Client: The target is a DUF1611 domain-containing protein: MTPRLRVVDSITELRPGLDAGCLAVSGSHGGISSAQYAWAARPLLAVFNDAGVGKDRAGLAALPFLQGHGIAACTVGHHSARIGEARSTLDEGVISHCNERALALGAAPGQACAALIERLMGGAG

The starting nanobody, numbered sequentially along its chain, is: QVQLVESGGGLVQAGGSLRLSCAASGRTDDIILMGWFRQAPGKERDIVAAIAWSSDETYYADSVKGRFTISRDNAKNTVYLQMNSLKPEDTAVYYCNAAFFPRGSGTFYDSWGQGTQVTVSS

Computed backbone of the complex, before any changes:
């Protein structure tokens, strides 16, 4: 089954009950509030921007949070994609961090976000 | 490596209070999230509360909002769960969890405490 792709500038645009199992590419940063909205929708994978204050790495908290809920999550580097713009995440984003479930789906740091999404939608195996 | 040591569990009557503590030791500089999970017999382990290390942003499961408070003491690398107005359905083994992103790593590590039993009698 090919997962549906949701490209949403804000993770709050995911639809609980309707977007379950989707590939969610968002412009949201990877904080806990963003993670809660992703969790409510039960996507197959959620992609965030790793924007944070550097030393605190606040944009990474979503990854362990979502892993604790059984959801694959990764971020794109904030230098590679414009925060708040999901098309930038998808088209320009370079994966920067992954939780274990995202690694199991084949996500890897340094990978183009578009390449990951294309592969998960059945483009290349 | 980070080690987590939990304390504060026990038996309490419904309506009572307990305070759980989780002390982190070892390589604590890279902690990004700490939290409490619980597992009742025959159920999956569920998140109860979490605190983001850099922002102090907190999360609470709906079942505990208004009754439980997560807090931390950075000087001691310790996280607390103050549990008030306890109900029999809060009975579970409570686990502390810490997530760490080492600098330069593209992935994180989890540490878990041993678990502490909380039993709420009716």
């Amino acid at each position: 089954m090919t997962p549906r792709l949701r490209v949403v500038d804000s993770i709050t645009e995911l639809r609980p009950g309707l977007d379950a199992g989707c590939l969610a590419v968002s412009g949201s940063h990877g904080g806990i509030s963003s993670a809660q909205y992703a969790w409510a929708a039960r996507p197959l994978l959620a992609v965030f921007n790793d924007a944070g204050v550097g030393k605190d790495r606040a944009g990474l908290a979503a990854l362990p949070f979502l892993q604790g809920h059984g959801i694959a999550a990764c971020t794109v580097g904030h230098h590679s994609a414009r925060i708040g713009e999901a098309r930038s995440t998808l088209d320009e984003g370079v994966i920067s961090h992954c939780n274990e479930r995202a690694l199991a789906l084949g996500a890897a740091p340094g990978q183009a976000c578009a390449a990951l999404i294309e592969r998960l939608m059945g483009g290349a195996g | 490596q980070v080690q987590l040591v939990e304390s504060g569990g026990g038996l309490v009557q419904a309506g009572g209070s307990l305070r759980l503590s989780c002390a982190a030791s070892g390589r604590t500089d890279d902690i990004i999230l700490m939290g409490w999970f619980r597992q009742a017999p025959g159920k999956e382990r569920d998140i109860v509360a979490a605190i983001a290390w850099s922002s102090d942003e907190t999360y609470y499961a709906d079942s505990v909002k208004g009754r439980f408070t997560i807090s931390r003491d950075n000087a001691k690398n310790t996280v607390y769960l103050q549990m008030n107005s306890l109900k029999p359905e809060d009975t579970a083994v409570y686990y502390c969890n810490a997530a760490f992103f080492p600098r330069g790593s593209g992935t994180f590590y989890d540490s878990w405490g041993q678990g502490t039993q909380v039993t709420v009698s009716s």

Consultant: All structures and outcomes here come from computation, not from experiment.

Client: Choose one label for the first candidate, binder Ile32 to Pro with Thr107 to Ile: beneficial, detrimental, or neutral.

Consultant: Detrimental, and strongly so in the prediction. Binder Ile32 originally rests against target Leu60 and Pro64, and Thr107 against target Leu103. The candidate has no reliable docked arrangement, so its contacts are unknown. Proline may distort CDR1, but either mutation could be responsible. The starting design remains the template for further mutations.

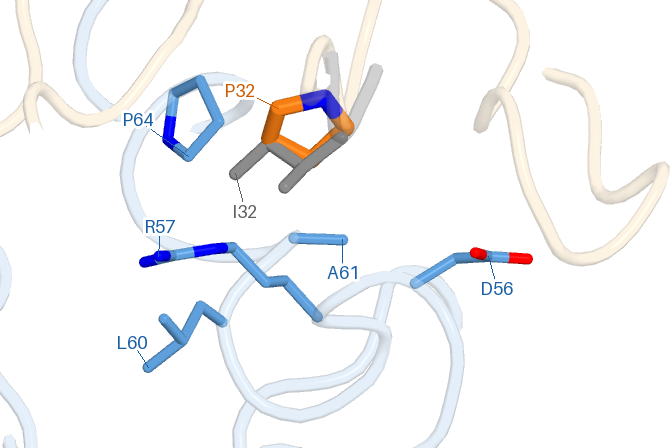
Binder Ile32 to Pro near target Arg57, Leu60 and Pro64, with the old side chain gray, the new one orange and target residues blue. In every panel, a dashed line is a polar contact in that particular model; the text goes by what most predictions agree on, which may be fewer bonds.

Client: Is predicted binding lower or higher after binder Ile32 to Val?

Consultant: Higher. Valine keeps the contact with target Pro64 and trades target Leu60 for Arg57. It retains isoleucine's branching next to the backbone with one carbon fewer, which may fit this spot more comfortably. This candidate becomes the template.

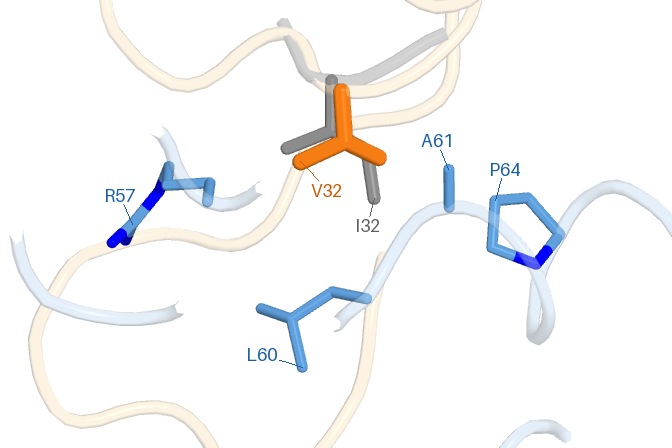
Binder Ile32 to Val beside target Arg57, Leu60, Ala61 and Pro64.

Client: Rate binder Phe101 to Leu with Arg103 to Pro: helps, hurts, or neutral?

Consultant: Hurts, by the prediction. Phe101 lies against target Leu60, Leu63 and His97, and its backbone hydrogen-bonds to target Arg57. Leucine touches only Arg57 and His97, without that bond. Pro103 removes a positive charge near target Arg57 but makes no lasting contact, and other contacts shift. Losing the ring's hydrophobic coverage is a plausible cost, though the mutations are not separated. The template stays.

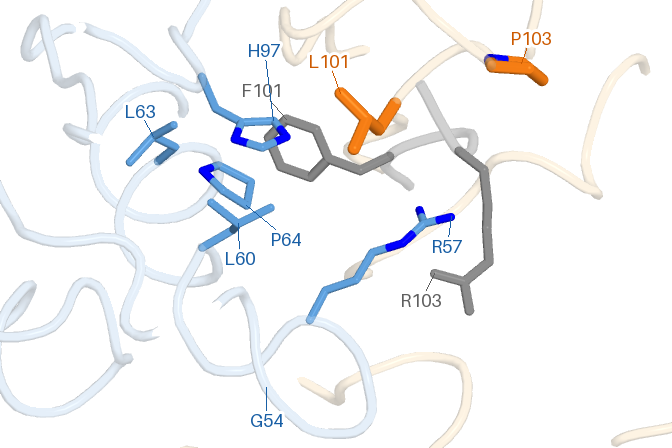
Binder Phe101 to Leu and Arg103 to Pro near target Arg57, Leu60, Leu63 and His97.

Client: Tighter or looser binding after binder Thr107 to Arg with Asp110 to Ala?

Consultant: Neither, really, as modelled. Arginine touches target Leu103 just as threonine does, and binder position 110 has no stable contact either way. Binder Phe108 loses target Leu63, with no evident net penalty. Neither mutation is kept.

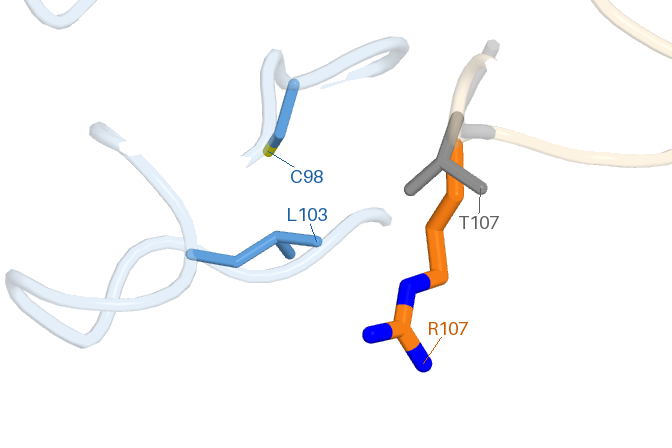
Binder Thr107 to Arg beside target Cys98 and Leu103.

Client: Should I expect binder Ser55 to Asp with Arg103 to Pro to boost binding?

Consultant: Yes, a boost is predicted. Binder Arg103 sits close to target Arg57, positive against positive, whereas uncharged proline just grazes it. Binder position 55 makes no lasting contact before or after, and binder Val32 gains target Ala61. Relief of repulsion is a reasonable inference, though Asp55 may contribute. It also casts suspicion on Leu101 in the earlier pairing with proline. Both mutations enter the template.

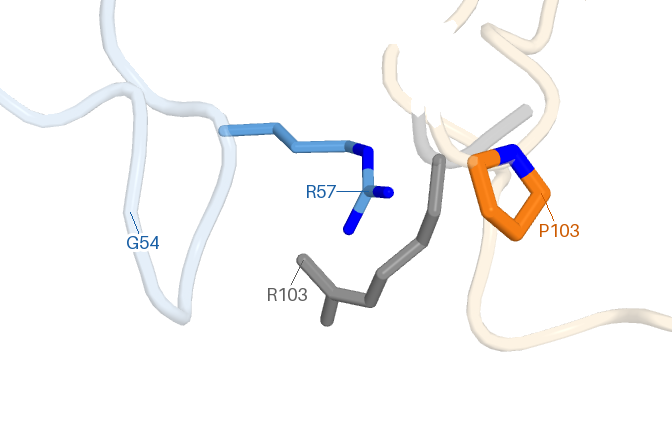
Binder Arg103 to Pro near target Gly54 and Arg57.

Client: Which label fits binder Ala99 to Tyr with Phe108 to Thr: beneficial, detrimental, or neutral?

Consultant: Detrimental, with a large predicted drop. In the template, Ala99 meets target Pro64, while Phe108 spans target Leu63, Pro64, Gln67 and Asn99. The candidate cannot be placed with confidence. Tyrosine might crowd a tight space, threonine might leave a gap, or both. The template is unchanged.

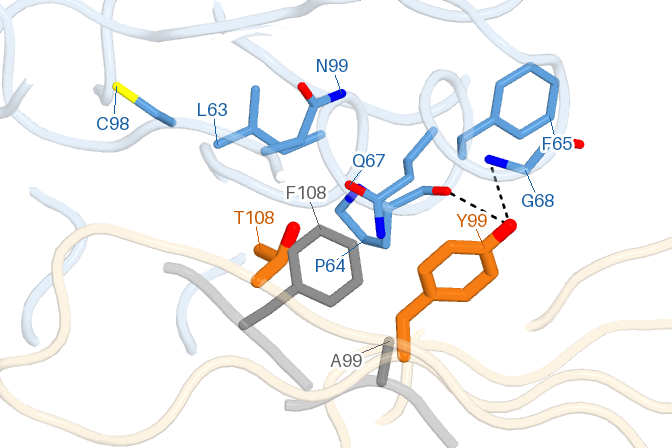
Binder Ala99 to Tyr and Phe108 to Thr near target Leu63, Pro64, Gln67 and Asn99.

Client: Is binding lower or higher after binder Asp29 to Ser with Asp110 to Gln?

Consultant: Higher, as computed. Asp29 only brushes target Arg57, and serine has no persistent partner. Gln110 lightly touches target Gln67, where aspartate has no stable contact. Two negative charges leave the edge of the interface, but these faint contacts do not explain the gain. Both mutations join the template.

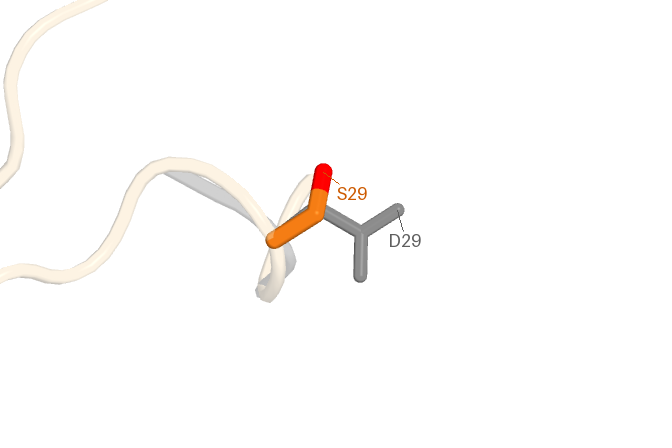
Binder Asp29 to Ser, with no target residue close enough to be drawn.

Client: Does binder Phe108 to Val help, hurt, or make no difference?

Consultant: It hurts predicted binding. Valine keeps target Pro64 and Asn99 and adds a backbone hydrogen bond with target Cys98, but gives up target Leu63 and Gln67. Binder Val32 also loses target Ala61. The ring's reach across this helix seems worth more than the added bond, and Phe108 stays.

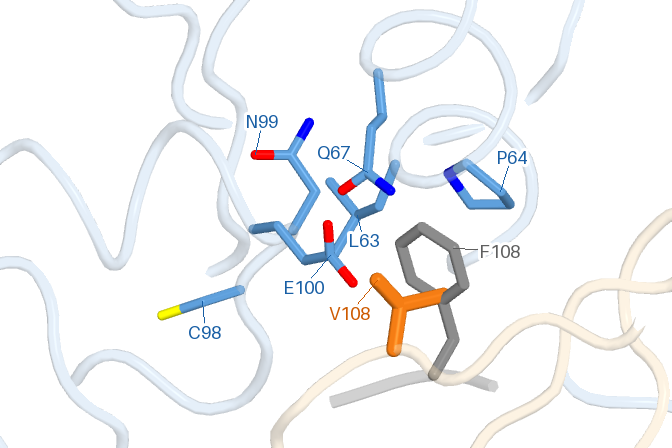
Binder Phe108 to Val among target Leu63, Pro64, Gln67, Cys98 and Asn99.

Client: Tighter or looser after binder Glu57 to Asp with Gly106 to Val?

Consultant: Looser, in the prediction. The shorter aspartate still touches target Ile32 and hydrogen-bonds to target Ser33, but no longer nestles against that serine. Val106 preserves glycine's backbone bond with target Cys98 and adds target Pro109, while binder Thr58 gains a backbone bond to target Gln36. Reduced reach or strain from replacing glycine could outweigh those additions. The template stands.

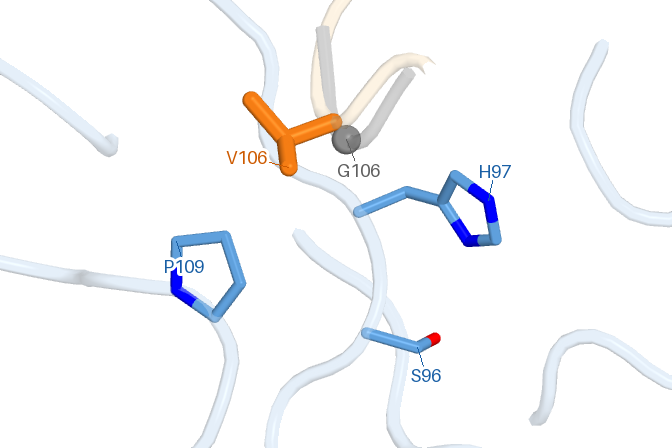
Binder Gly106 to Val near target Ser96, His97 and Pro109.

Client: Should I expect a boost from binder Ala52 to Leu?

Consultant: No, expect a steep decline. Alanine sits against target Ile32, and leucine reaches target Ala58 as well. Although binder Phe37 gains target Gly68, binder Val32, Leu33 and Ser54 lose target Pro64, Ile32 and Ala58, respectively. The extra bulk probably wedges its neighbours away from the target, so the template keeps alanine.

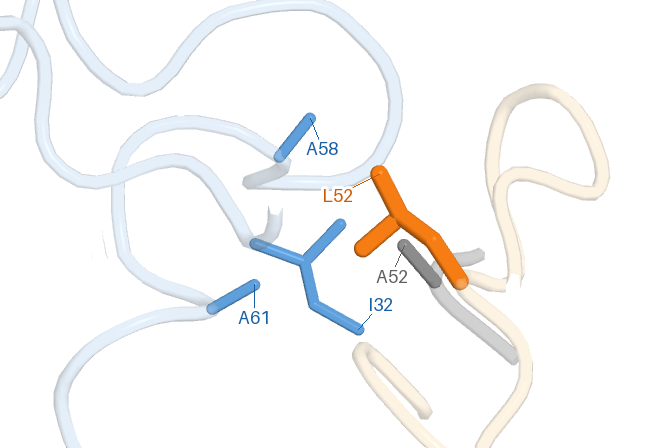
Binder Ala52 to Leu beside target Ile32, Ala58 and Ala61.

Client: Beneficial, detrimental, or neutral: binder Thr58 to Asn with Phe101 to Tyr?

Consultant: Detrimental, as modelled. Binder position 58 goes from skimming target Ile32 and Gln36 to a backbone hydrogen bond with Gln36. Tyr101 bonds to the backbone of target Leu60 and gains target Arg57, but loses Leu63. Binder Val32 and Ser54 also lose target Pro64 and Ala58, respectively. The new hydrogen bonds apparently fail to repay the lost packing, whichever mutation causes it. Neither is carried forward.

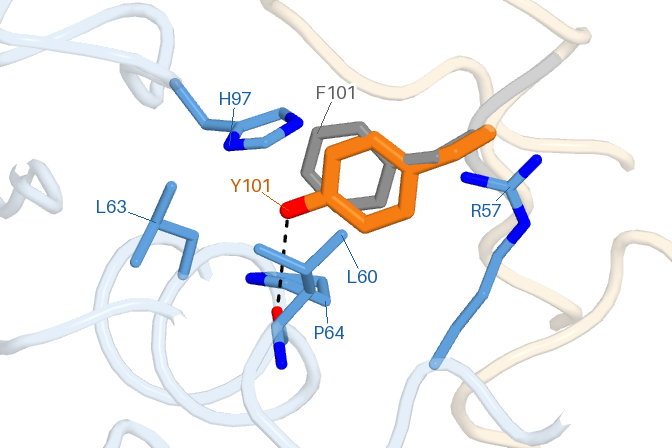
Binder Phe101 to Tyr near target Arg57, Leu60, Leu63 and His97.

Client: Is binding lower or higher with binder Glu57 to Tyr and Thr107 to Trp?

Consultant: Much lower, by prediction. Glu57 contacts target Ile32 and hydrogen-bonds to target Ser33, while Thr107 just reaches target Cys98 and Leu103. No trustworthy complex emerges with the two large rings, so crowding at either site is only a guess. The template stays as it is.

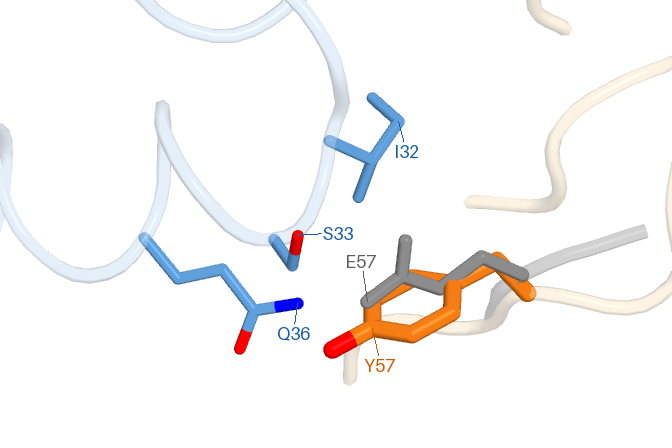
Binder Glu57 to Tyr beside target Ile32, Ser33 and Gln36.

Client: Rate binder Tyr59 to Phe: helps, hurts, or neutral?

Consultant: Hurts, in the model. The ring still lies against target Gln36, Trp39, Phe65 and His69, but without the hydroxyl it cannot hydrogen-bond to His69. Binder Glu57 also loses its bond to target Ser33, and binder Leu33 its contact with target Ile32. This single mutation suggests that the hydroxyl helps align the surrounding interface. Tyr59 is retained.

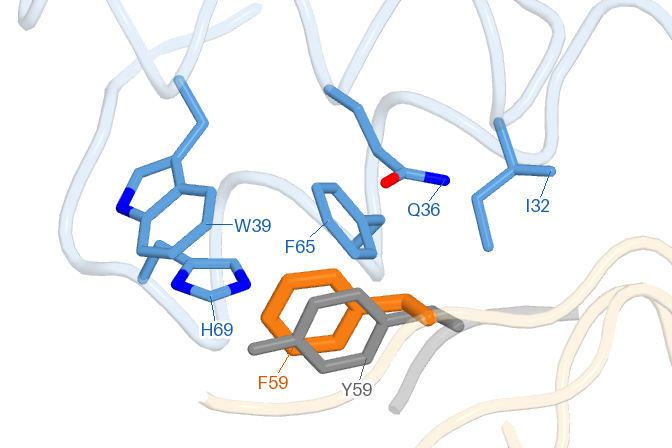
Binder Tyr59 to Phe among target Gln36, Trp39, Phe65 and His69.

Client: Tighter or looser after binder Val32 to Leu?

Consultant: Far looser, as computed. Leucine keeps target Arg57 and Pro64 but swaps Ala61 for Leu60, and binder Ala52 loses target Ile32. Both leucine and the original isoleucine reach Leu60 and fare worse than valine, suggesting that this site prefers a compact side chain branched near the backbone. The template keeps valine.

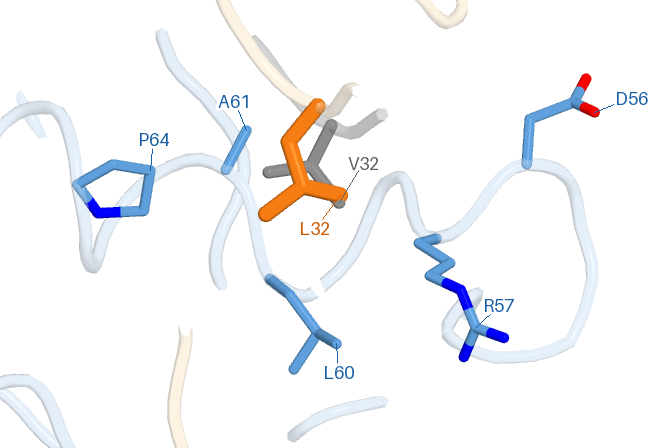
Binder Val32 to Leu near target Arg57, Leu60, Ala61 and Pro64.

Client: Should I expect binder Glu57 to Asp with Tyr59 to Gln to boost binding?

Consultant: No, expect a large decline. Asp57 keeps target Ile32 but loses the bond to target Ser33. Gln59 touches target Ile32, Gln36 and Phe65, giving up Trp39 and His69, hydrogen bond included. Binder Ile47 and Ala50 pick up target Phe65, seemingly a poor substitute for tyrosine's ring in this aromatic patch. Both mutations may contribute, and neither is kept.

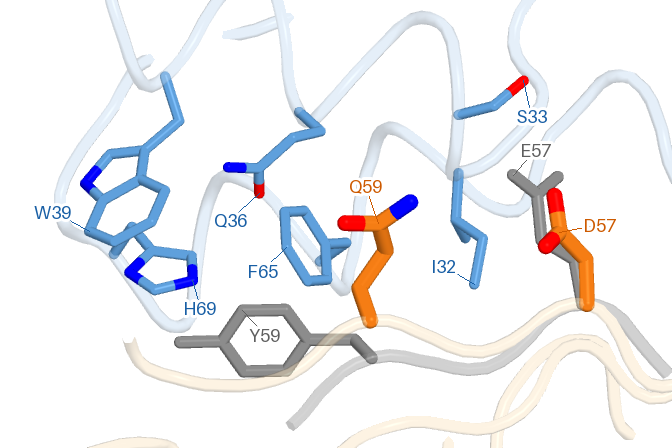
Binder Glu57 to Asp and Tyr59 to Gln near target Ser33, Gln36, Trp39, Phe65 and His69.

Client: Choose a label for binder Ser54 to Asn with Gln110 to Tyr: beneficial, detrimental, or neutral.

Consultant: Neutral, in the prediction. Asn54 exchanges serine's contact with target Ala58 for a hydrogen bond to the backbone of target Asp56. Tyr110 replaces a light touch on target Gln67 with packing against target Pro64 and a bond to its backbone. Such bonds may only offset those lost with water. The template is unchanged.

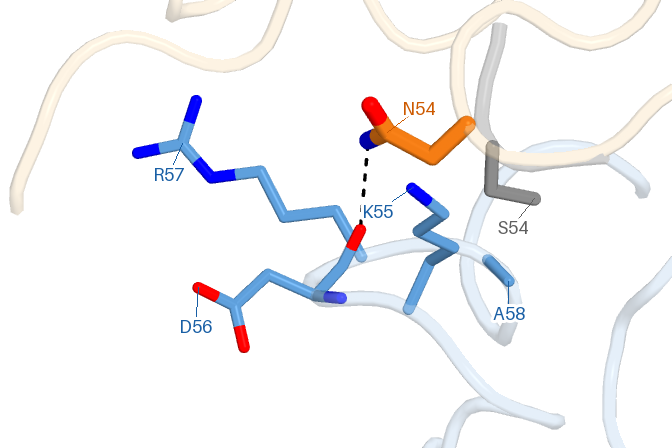
Binder Ser54 to Asn beside target Lys55, Asp56, Arg57 and Ala58.

Client: Which design comes out best overall?

Consultant: The one carrying binder Asp29 to Ser, Ile32 to Val, Ser55 to Asp, Arg103 to Pro and Asp110 to Gln. It is predicted to be far better than the start, with a confidently modelled interface. Its sequence is: QVQLVESGGGLVQAGGSLRLSCAASGRTSDIVLMGWFRQAPGKERDIVAAIAWSDDETYYADSVKGRFTISRDNAKNTVYLQMNSLKPEDTAVYYCNAAFFPPGSGTFYQSWGQGTQVTVSS

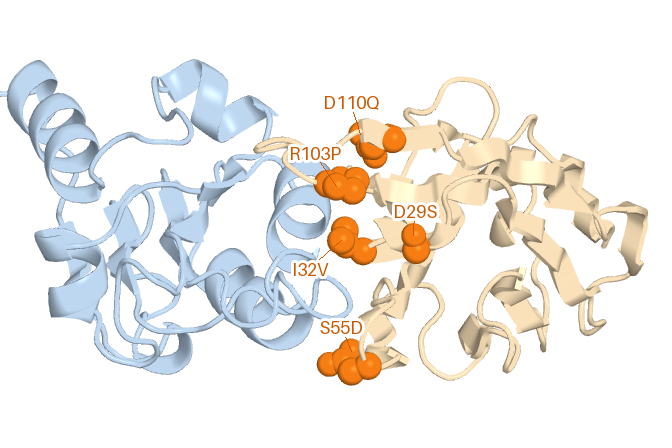
The final complex, with the target pale blue, the binder pale orange and side chains that differ from the start as orange spheres.

Client: What does this target want from a binder?

Consultant: The predictions favor three aromatic anchors. Binder Tyr59 lies against target Gln36, Trp39 and Phe65 and hydrogen-bonds to His69. Binder Phe101 covers target Leu60, Leu63 and His97, and binder Phe108 spans target Leu63, Pro64, Gln67 and Asn99.

Between them, the favored side chains are nonpolar and mostly compact: binder Val32 and Ala99 on target Pro64, binder Ala52 on target Ile32, and binder Leu33 touching both. Binder Glu57 and the Gly106 backbone supply hydrogen bonds to target Ser33 and Cys98, respectively, although the evidence for keeping binder residues 57, 99 and 106 comes only from paired mutations.

The predictions argue against enlarging binder positions 32 and 52, shrinking the anchors, removing the Tyr59 hydroxyl, or trading packing for extra hydrogen bonds. More tentatively, they favor an uncharged residue at binder position 103, next to target Arg57.